# Designing a minibinder against a PH domain-containing protein

The target is a PH domain-containing protein from Actinomycetes.

Target sequence: MAKIPEGLRGDLAEAVTQENSLWGPKKSLVVASGALRDDERVLAATTTFRKQGNVNQQGALIVTDQRLLFVHARAFASATEEIPLANISGVIDRKGLLQGAIVVTGAGGITTSFTNITKDRVGPVMEAIRSHLRVAGSATVAPAAAGPDSADQIRKLAELRDASILTEEEFTAKKRQILGL

Starting binder: DDDDEEDRAIARLSQLIDELDRALETGLTPSERDNIVNLFRRYQRRFADPDDEDIRDFLRHYRRRFRRFLRLFQ

Predicted structure:
């Protein structure tokens, strides 16, 4: 069983205890506790990896009534990222055989993927996000899509084709390989 | 430094887990699935006794799920 760090803000500690899937980033939870506002309420928390562009970082995702807060912390260094709920235009979930994922689309179509979520945590985290998106009145639920890594790989292959580094035939063959067709 | 190298290793392991999960959805050939599984096993062996608590917790977290996945291929 995962051990919860002492001294966490009460609502964060409760969210982590209820989810019962804490592994890895205990320092990230301590940093997240200090970053929460007095007028902000924690709705859910989970261990995850944040993927955006070339970034892939282990950390804690905290869903509050104002934002998604992600913290990646190491011994004496940390990074905090946030996505205000008002800036979310879509959110989708996936559950595979090994783990789950949540993909968040912001304004301008920019996506952030939260991967490697314990499968039984995906539902509660999604409900926390969607319930407050409906209150804000700005979010839509996007349909399920191919995984973020596959989509990124296919985008990179398309860039190589567009730059004439791959032929159309090579692009199609590689795309099938990535997709398992 | 050492923290950056371990972060990159954990990130690669997380990406391999994602790719393996998607392989079942997209229908990779048995050979392609075996290659992904063997790559993941190589990373597990490389980090069999890691100093970093985050790598240890990550591998422990996926050990049971990974065994379930392997049983599906028998």
């Amino acid at each position: 069983m995962a051990k919860i760090p002492e001294g966490l803000r009460g609502d964060l500690a409760e969210a982590v205890t209820q989810e019962n899937s804490l592994w890895g980033p205990k320092k990230s939870l301590v940093v997240a506790s200090g970053a929460l506002r007095d007028d902000e309420r924690v709705l859910a928390a989970t261990t995850t990896f944040r993927k955006q562009g070339n970034v892939n970082q282990q950390g804690a995702l905290i869903v509050t009534d104002q934002r998604l807060l992600f913290v990646h912390a190491r011994a004496f260094a940390s990074a905090t990222e946030e996505i205000p709920l008002a800036n979310i235009s879509g959110v989708i979930d996936r559950k595979g055989l090994l783990q789950g994922a949540i993909v968040v689309t912001g304004a301008g179509g920019i996506t952030t993927s939260f991967t490697n979520i314990t499968k039984d945590r995906v539902g509660p985290v999604m409900e926390a996000i969607r319930s407050h998106l409906r209150v804000a009145g700005s979010a839509t639920v996007a349909p399920a899509a191919a995984g973020p890594d596959s989509a990124d790989q296919i985008r990179k292959l398309a860039e190589l084709r567009d730059a004439s580094i791959l032929t159309e035939e090579e692009f199609t063959a590689k795309k099938r390989q990535i997709l398992g067709l | 430094d050492d923290d950056d190298e371990e972060d990159r290793a954990i990130a690669r392991l997380s990406q391999l887990i994602d790719e393996l999960d998607r392989a079942l959805e997209t229908g990779l050939t048995p050979s392609e699935r075996d290659n992904i599984v063997n790559l993941f096993r190589r990373y597990q062996r490389r980090f069999a006794d890691p100093d970093d608590e985050d790598i240890r917790d990550f591998l422990r977290h996926y050990r049971r799920r990974f065994r379930r996945f392997l049983r599906l291929f028998q």

All structures and outcomes here are computed predictions, with no assay behind them.

## Helices 1 and 3 against the target's strands

The first candidate makes two swaps, S14A and H61Y, and ranks level with the starting design, which remains the reference. In binder helix 1, A14 still lies against the target's F49 and adds a backbone hydrogen bond to its N116. In helix 3, Y61 gives up histidine's hydrogen bond to target W23 but keeps touching that ring and reaches target T118. The gains and losses may simply cancel.

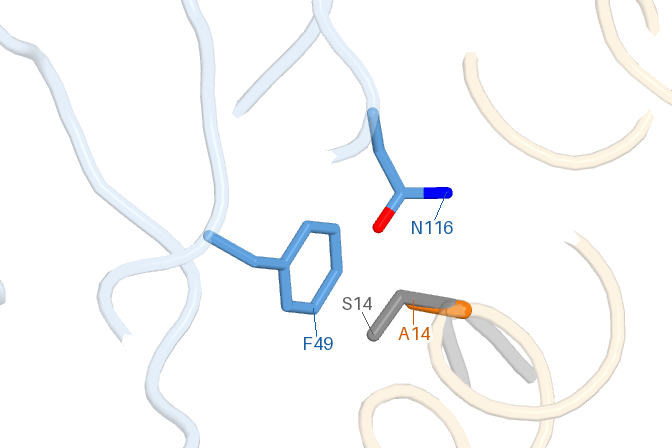
S14A beside target F49 and N116, with the old binder laid onto the new pose and the old side chain in gray, the new one in orange and target residues in blue. Dashes in these pictures mark polar contacts in a single prediction; a bond that most other predictions lack is treated as absent in the text.

With A11D, D18N and H61V, the candidate is a poorer predicted binder. No reliable pose emerges, so only the old contacts offer clues. Binder A11 sits against target N56, D18 forms a salt bridge with target K51, and H61 meets target W23. Crowding at position 11, lost charge at 18 or lost reach at 61 could each contribute.

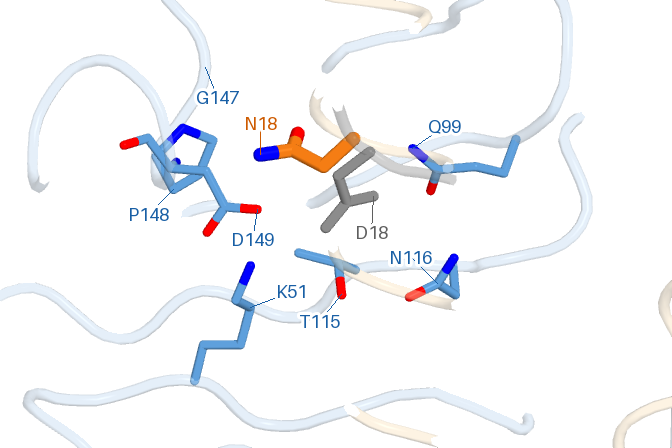
D18N near target K51, Q99, T115 and N116, with the variant laid onto the earlier design's pose.

Combining D18N with L24I and E25S leaves predicted affinity about unchanged. The neutral N18 loses the salt bridge to target K51, but hydrogen-bonds to target Q99, T115 and N116. Binder I24 touches target L97 as leucine does, and S25 sheds only a marginal contact. Since D18N is tolerated here, it probably does not explain the previous result alone.

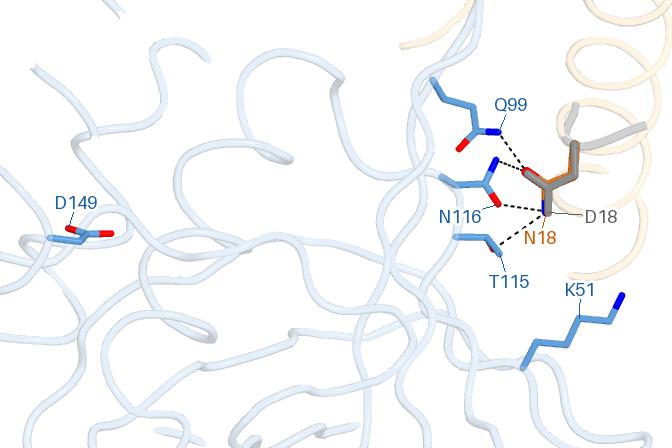
D18N among target K51, Q99, T115 and N116.

## Around the target's G96–Q99 loop

The candidate carrying D21S, E25D and E53S ranks worse and cannot be placed with confidence. In the reference, binder E25 and E53 do little at the interface, whereas D21 hydrogen-bonds to the backbone of target L97, L98 and Q99. A carboxylate can accept bonds from several backbone NH groups at once, which a short serine can hardly match. That makes D21S the likeliest cause, though it is not isolated.

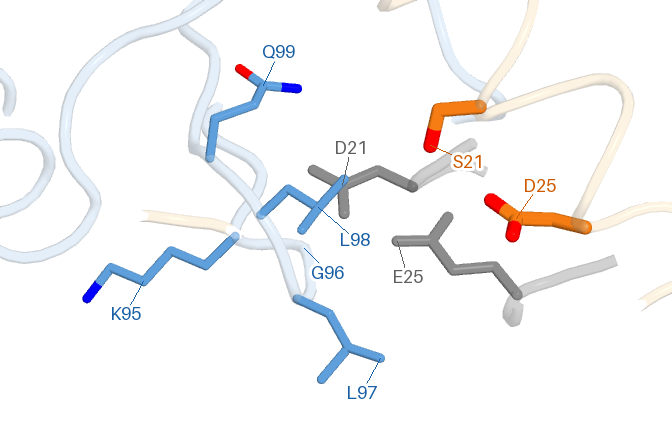
D21S and E25D beside target K95 to Q99, with the variant laid onto the earlier design's pose.

Q15D, R22E and T26V, all in helix 1, together come out even with the reference. Binder D15 turns a glancing contact into a salt bridge with target K51 and a hydrogen bond to target N56. The pose shifts, bringing binder V26 against target L157 but also putting binder E22 near the like-charged target E159. Extra contacts evidently do not guarantee a better rank.

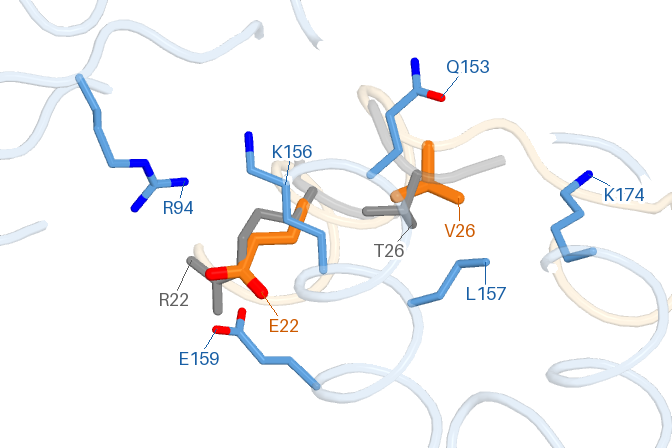
R22E and T26V near target K156, L157 and E159, with the old binder laid onto the new pose.

Predicted affinity decreases with L28M and Y62N, and the pose becomes uncertain. Binder L28 is a loop residue with no lasting target contact. Binder Y62, in contrast, rests against target W23 and N116 and hydrogen-bonds to the latter. Asparagine remains polar but lacks the ring's reach and broad surface, which plausibly accounts for the loss.

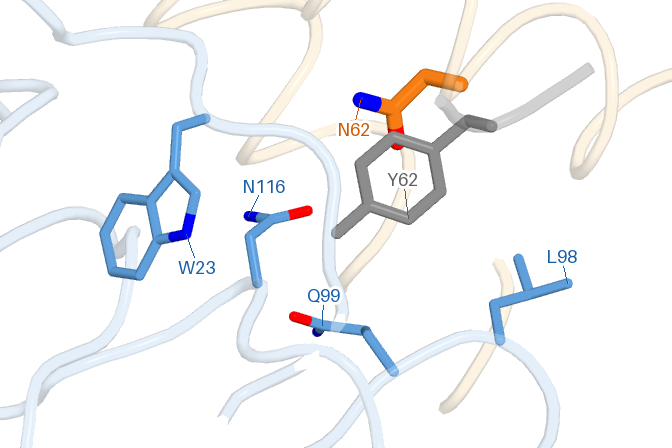
Y62N near target W23, L98, Q99 and N116.

Introducing D3W and E25W makes little difference to the ranking. Binder W3 extends the old contact with target R74 to H72 and A77, while W25 spreads across target G96, L97, Q153 and K174. The pose moves, however, and binder I17 leaves target L98 while D4 loses its salt bridge to target R74. The added bulk seems to trade one set of contacts for another.

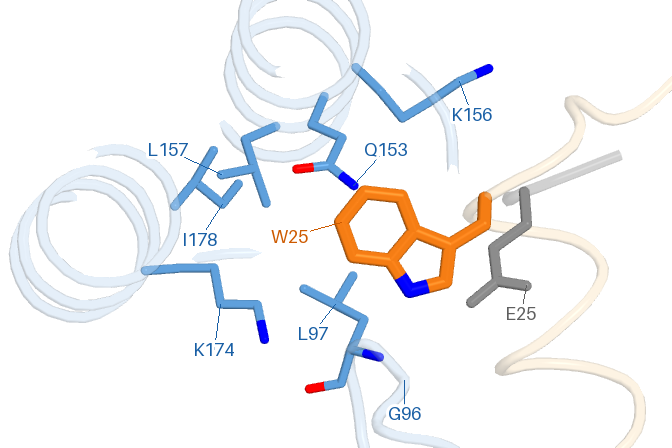
E25W near target G96, L97, Q153 and K174, with the old binder laid onto the new pose.

## The surface between the target's W23 and T118

The single swap H61W ranks far better and becomes the reference. Where histidine engages only target W23, tryptophan lies against target W23, Q99 and N116 and hydrogen-bonds to T118. Its large indole probably suits this site by spanning the surface while offering an NH donor. As the pose adjusts, binder E53 gains a salt bridge to target K26, although binder Y62 loses contact with target N116.

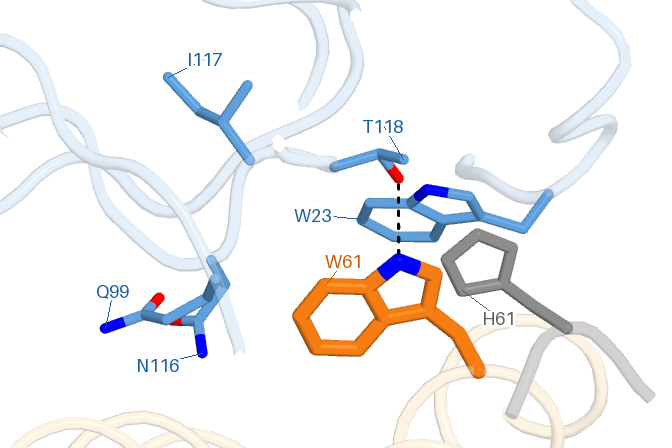
H61W among target W23, Q99, N116 and T118.

R22E, S31A and W61Y put the candidate far behind in the prediction. Binder Y61 only touches target T118, giving up the hydrogen bond and the contacts with target W23, Q99 and N116. Binder A31 loses serine's hydrogen bond to target E170, and E22 no longer meets target K156. The loss of tryptophan is the main suspect, since tyrosine also brings no gain in the first candidate, but the other swaps may contribute.

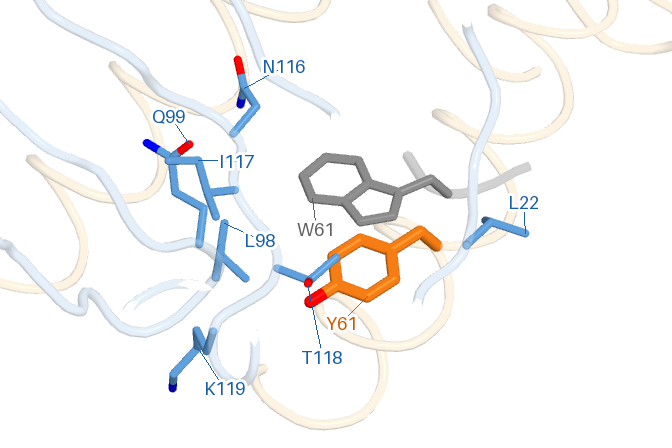
W61Y near target Q99, N116, T118 and K119.

## Charged and polar contacts along the helices

Predicted affinity increases with D3E and D18E, and both are carried into a new reference. Each keeps its negative charge and grows by one carbon. Binder E3 exchanges a salt bridge with target R74 for close packing and a backbone hydrogen bond. Binder E18 keeps the salt bridge to target K51, and touches T115 in place of bonding to Q99. Longer reach may help, but neither swap can be credited alone.

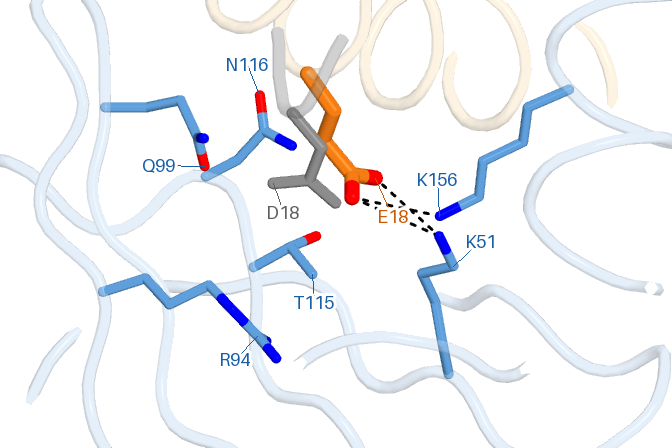
D18E near target K51, Q99, T115 and N116.

On its own, R65L ranks worse. Binder R65 in helix 3 lies along target L98 and hydrogen-bonds to its backbone. Leucine might seem a natural partner for another leucine, yet L65 only grazes it, and binder R68 loses its contact with target L98 too. The site appears to need arginine's length, and perhaps its polar tip.

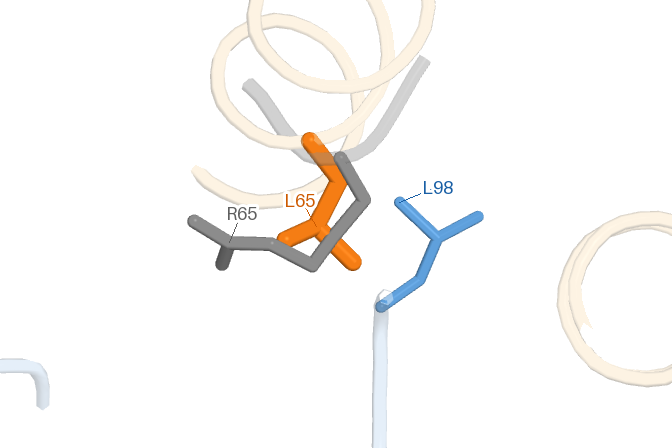
R65L beside target L98.

The candidate with E18Y, D21N and I55E is a far poorer predicted binder, with no dependable pose. Binder Y18 cannot form a salt bridge to target K51, and E55 puts a charge where isoleucine just brushes target R74. Binder N21 resembles aspartate in shape but replaces an acceptor oxygen with a donor group, a likely mismatch for the target's L97–Q99 backbone. Both replacements of D21 thus accompany losses, though always alongside other swaps.

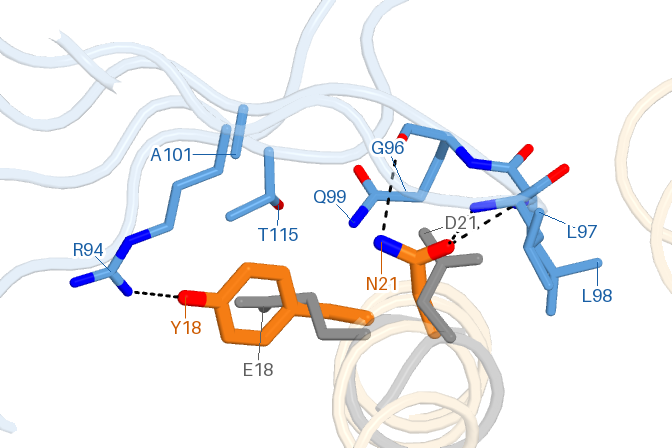
D21N and E18Y near target G96 to Q99 and T115.

S14A, I17V and R68F leave the ranking essentially where it is. Binder A14 stays against target F49 but drops serine's hydrogen bond to N56, and V17 touches target L98 and Q99 instead of Q99 and N116. Binder F68 covers target L97 and L98, removing both a possible repulsion with target K119 and a hydrogen bond to the L97 backbone. Binder F69 and L72 lose their contacts with those leucines, so the ring may merely take over their job.

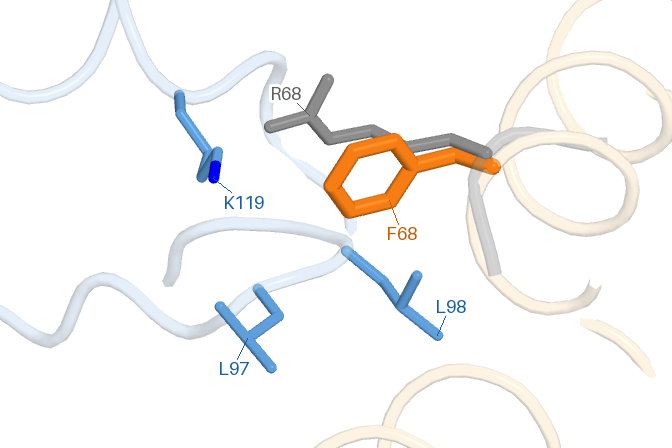
R68F beside target L97, L98 and K119.

## Around the target's R74, F49 and L98

With E3K, E19I and D52P, predicted affinity decreases sharply and the binder has no trustworthy placement. In the reference, binder E3 meets target R74, E19 touches target L160, and the loop residue D52 forms salt bridges with target K27 and R74. Lysine brings a positive charge to this basic patch, while proline removes a negative one and stiffens the loop. Either could be costly, and the role of E19I is unclear.

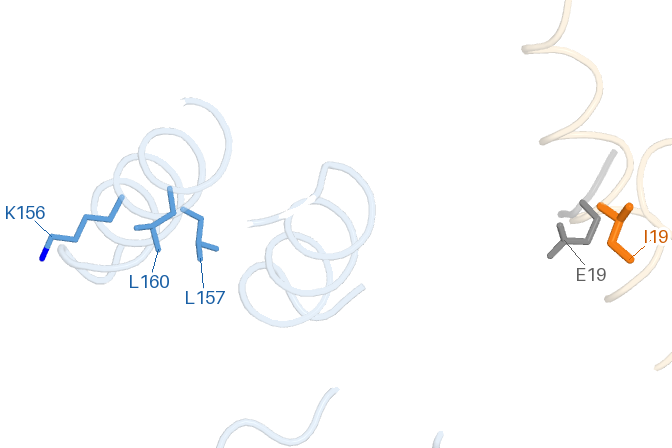
E19I near target K156, L157 and L160.

I10L, R12K and L59A come out ahead in the prediction, and this candidate takes over as the reference. Binder L10 keeps contact with target F49 but releases Q58, while positions 12 and 59 have no stable target contact before or after. Elsewhere, binder F58 gains target T47 and Q58, binder I55 settles against target R74, and helix 2 leaves target I165. Helix 3 may be seating better, but the contacts do not reveal which swap is responsible.

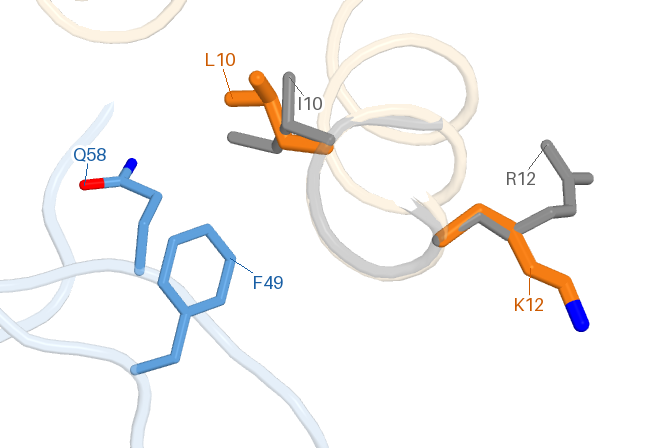
I10L and R12K, with target F49 and Q58.

Pairing R56H with R65L ranks far worse. Binder position 56 stays off the interface, and L65 again nearly loses hold of target L98. Farther away, binder E3, E6 and D7 lose interactions with target R74, although D4 gains one. The direction agrees with R65L alone, but the larger drop could reflect either R56H or the changed reference.

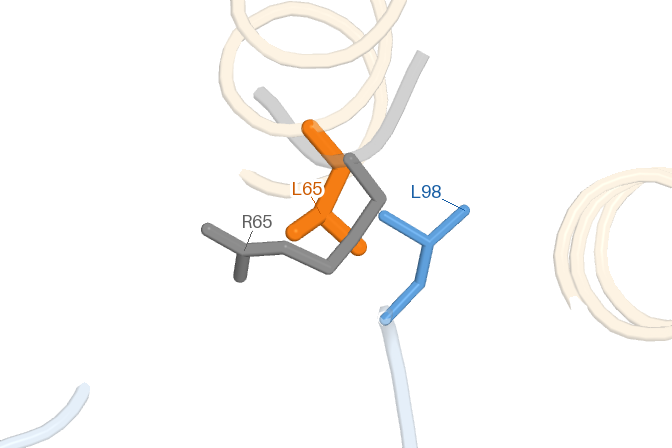
R65L next to target L98.

The swaps S14A, L16T and F40Y give a poorer predicted binder. Binder A14 again forfeits the hydrogen bond to target N56, and binder E3, E6 and D7 again lose interactions with target R74. Positions 16 and 40 make no consistent target contact. Because S14A appears in two candidates that hold their rank, the more polar T16 or Y40 may be disturbing the binder's own packing, though the contacts cannot settle this.

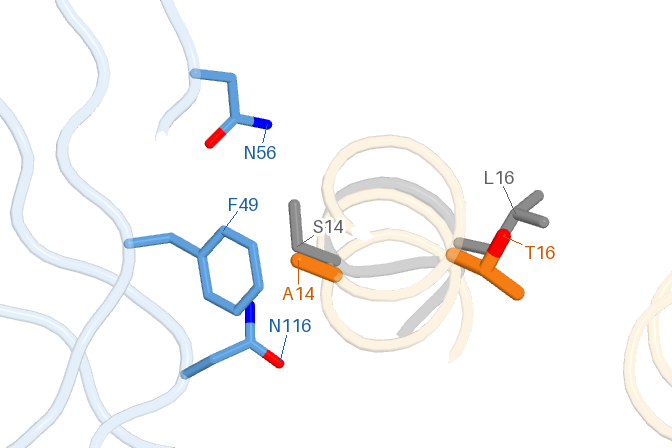
S14A and L16T, with target F49, N56 and N116 and the old and new side chains shown.

## The whole interface

The best design overall carries D3E, I10L, R12K, D18E, L59A and H61W. It ranks far better than the start, and its interface is predicted with confidence.

Final binder: DDEDEEDRALAKLSQLIEELDRALETGLTPSERDNIVNLFRRYQRRFADPDDEDIRDFARWYRRRFRRFLRLFQ

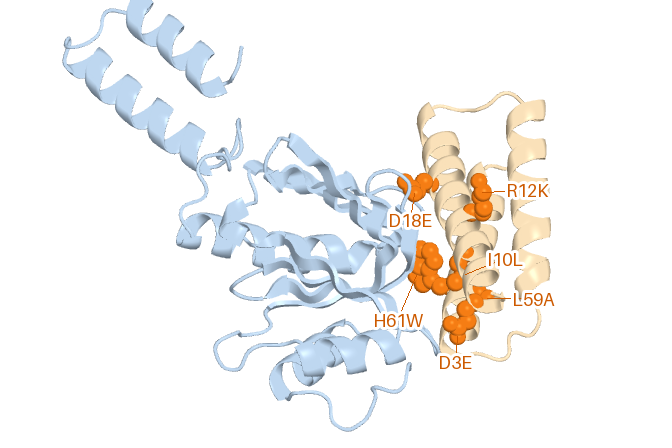
The final complex, with the target in pale blue, the binder in pale orange and the side chains that differ from the start as orange spheres.

The predictions favor an aromatic center on binder helix 3. The clearest preference is tryptophan at position 61, spanning target W23, N116 and T118. Beside it, binder F58 and Y62 join L10 from helix 1 around target F49.

At the target's G96–Q99 loop, they favor aspartate at binder position 21 to accept backbone hydrogen bonds, and a long arginine at 65 to reach target L98. Binder L24, F69 and L72 supply nonpolar cover for the loop's leucines.

The target's basic residues are met by acids: binder E3, E6, D7 and D52 around target R74, binder E18 at target K51, and binder D52, E53, D54 and D57 around target K26 and K27.

Leucine at binder position 65 is disfavored even alone. Evidence from combined swaps also argues against smaller residues at 61 or 62, replacing D21, and stripping negative charge from around target R74. Adding bulk or contacts at the edges brings no predicted gain in these candidates.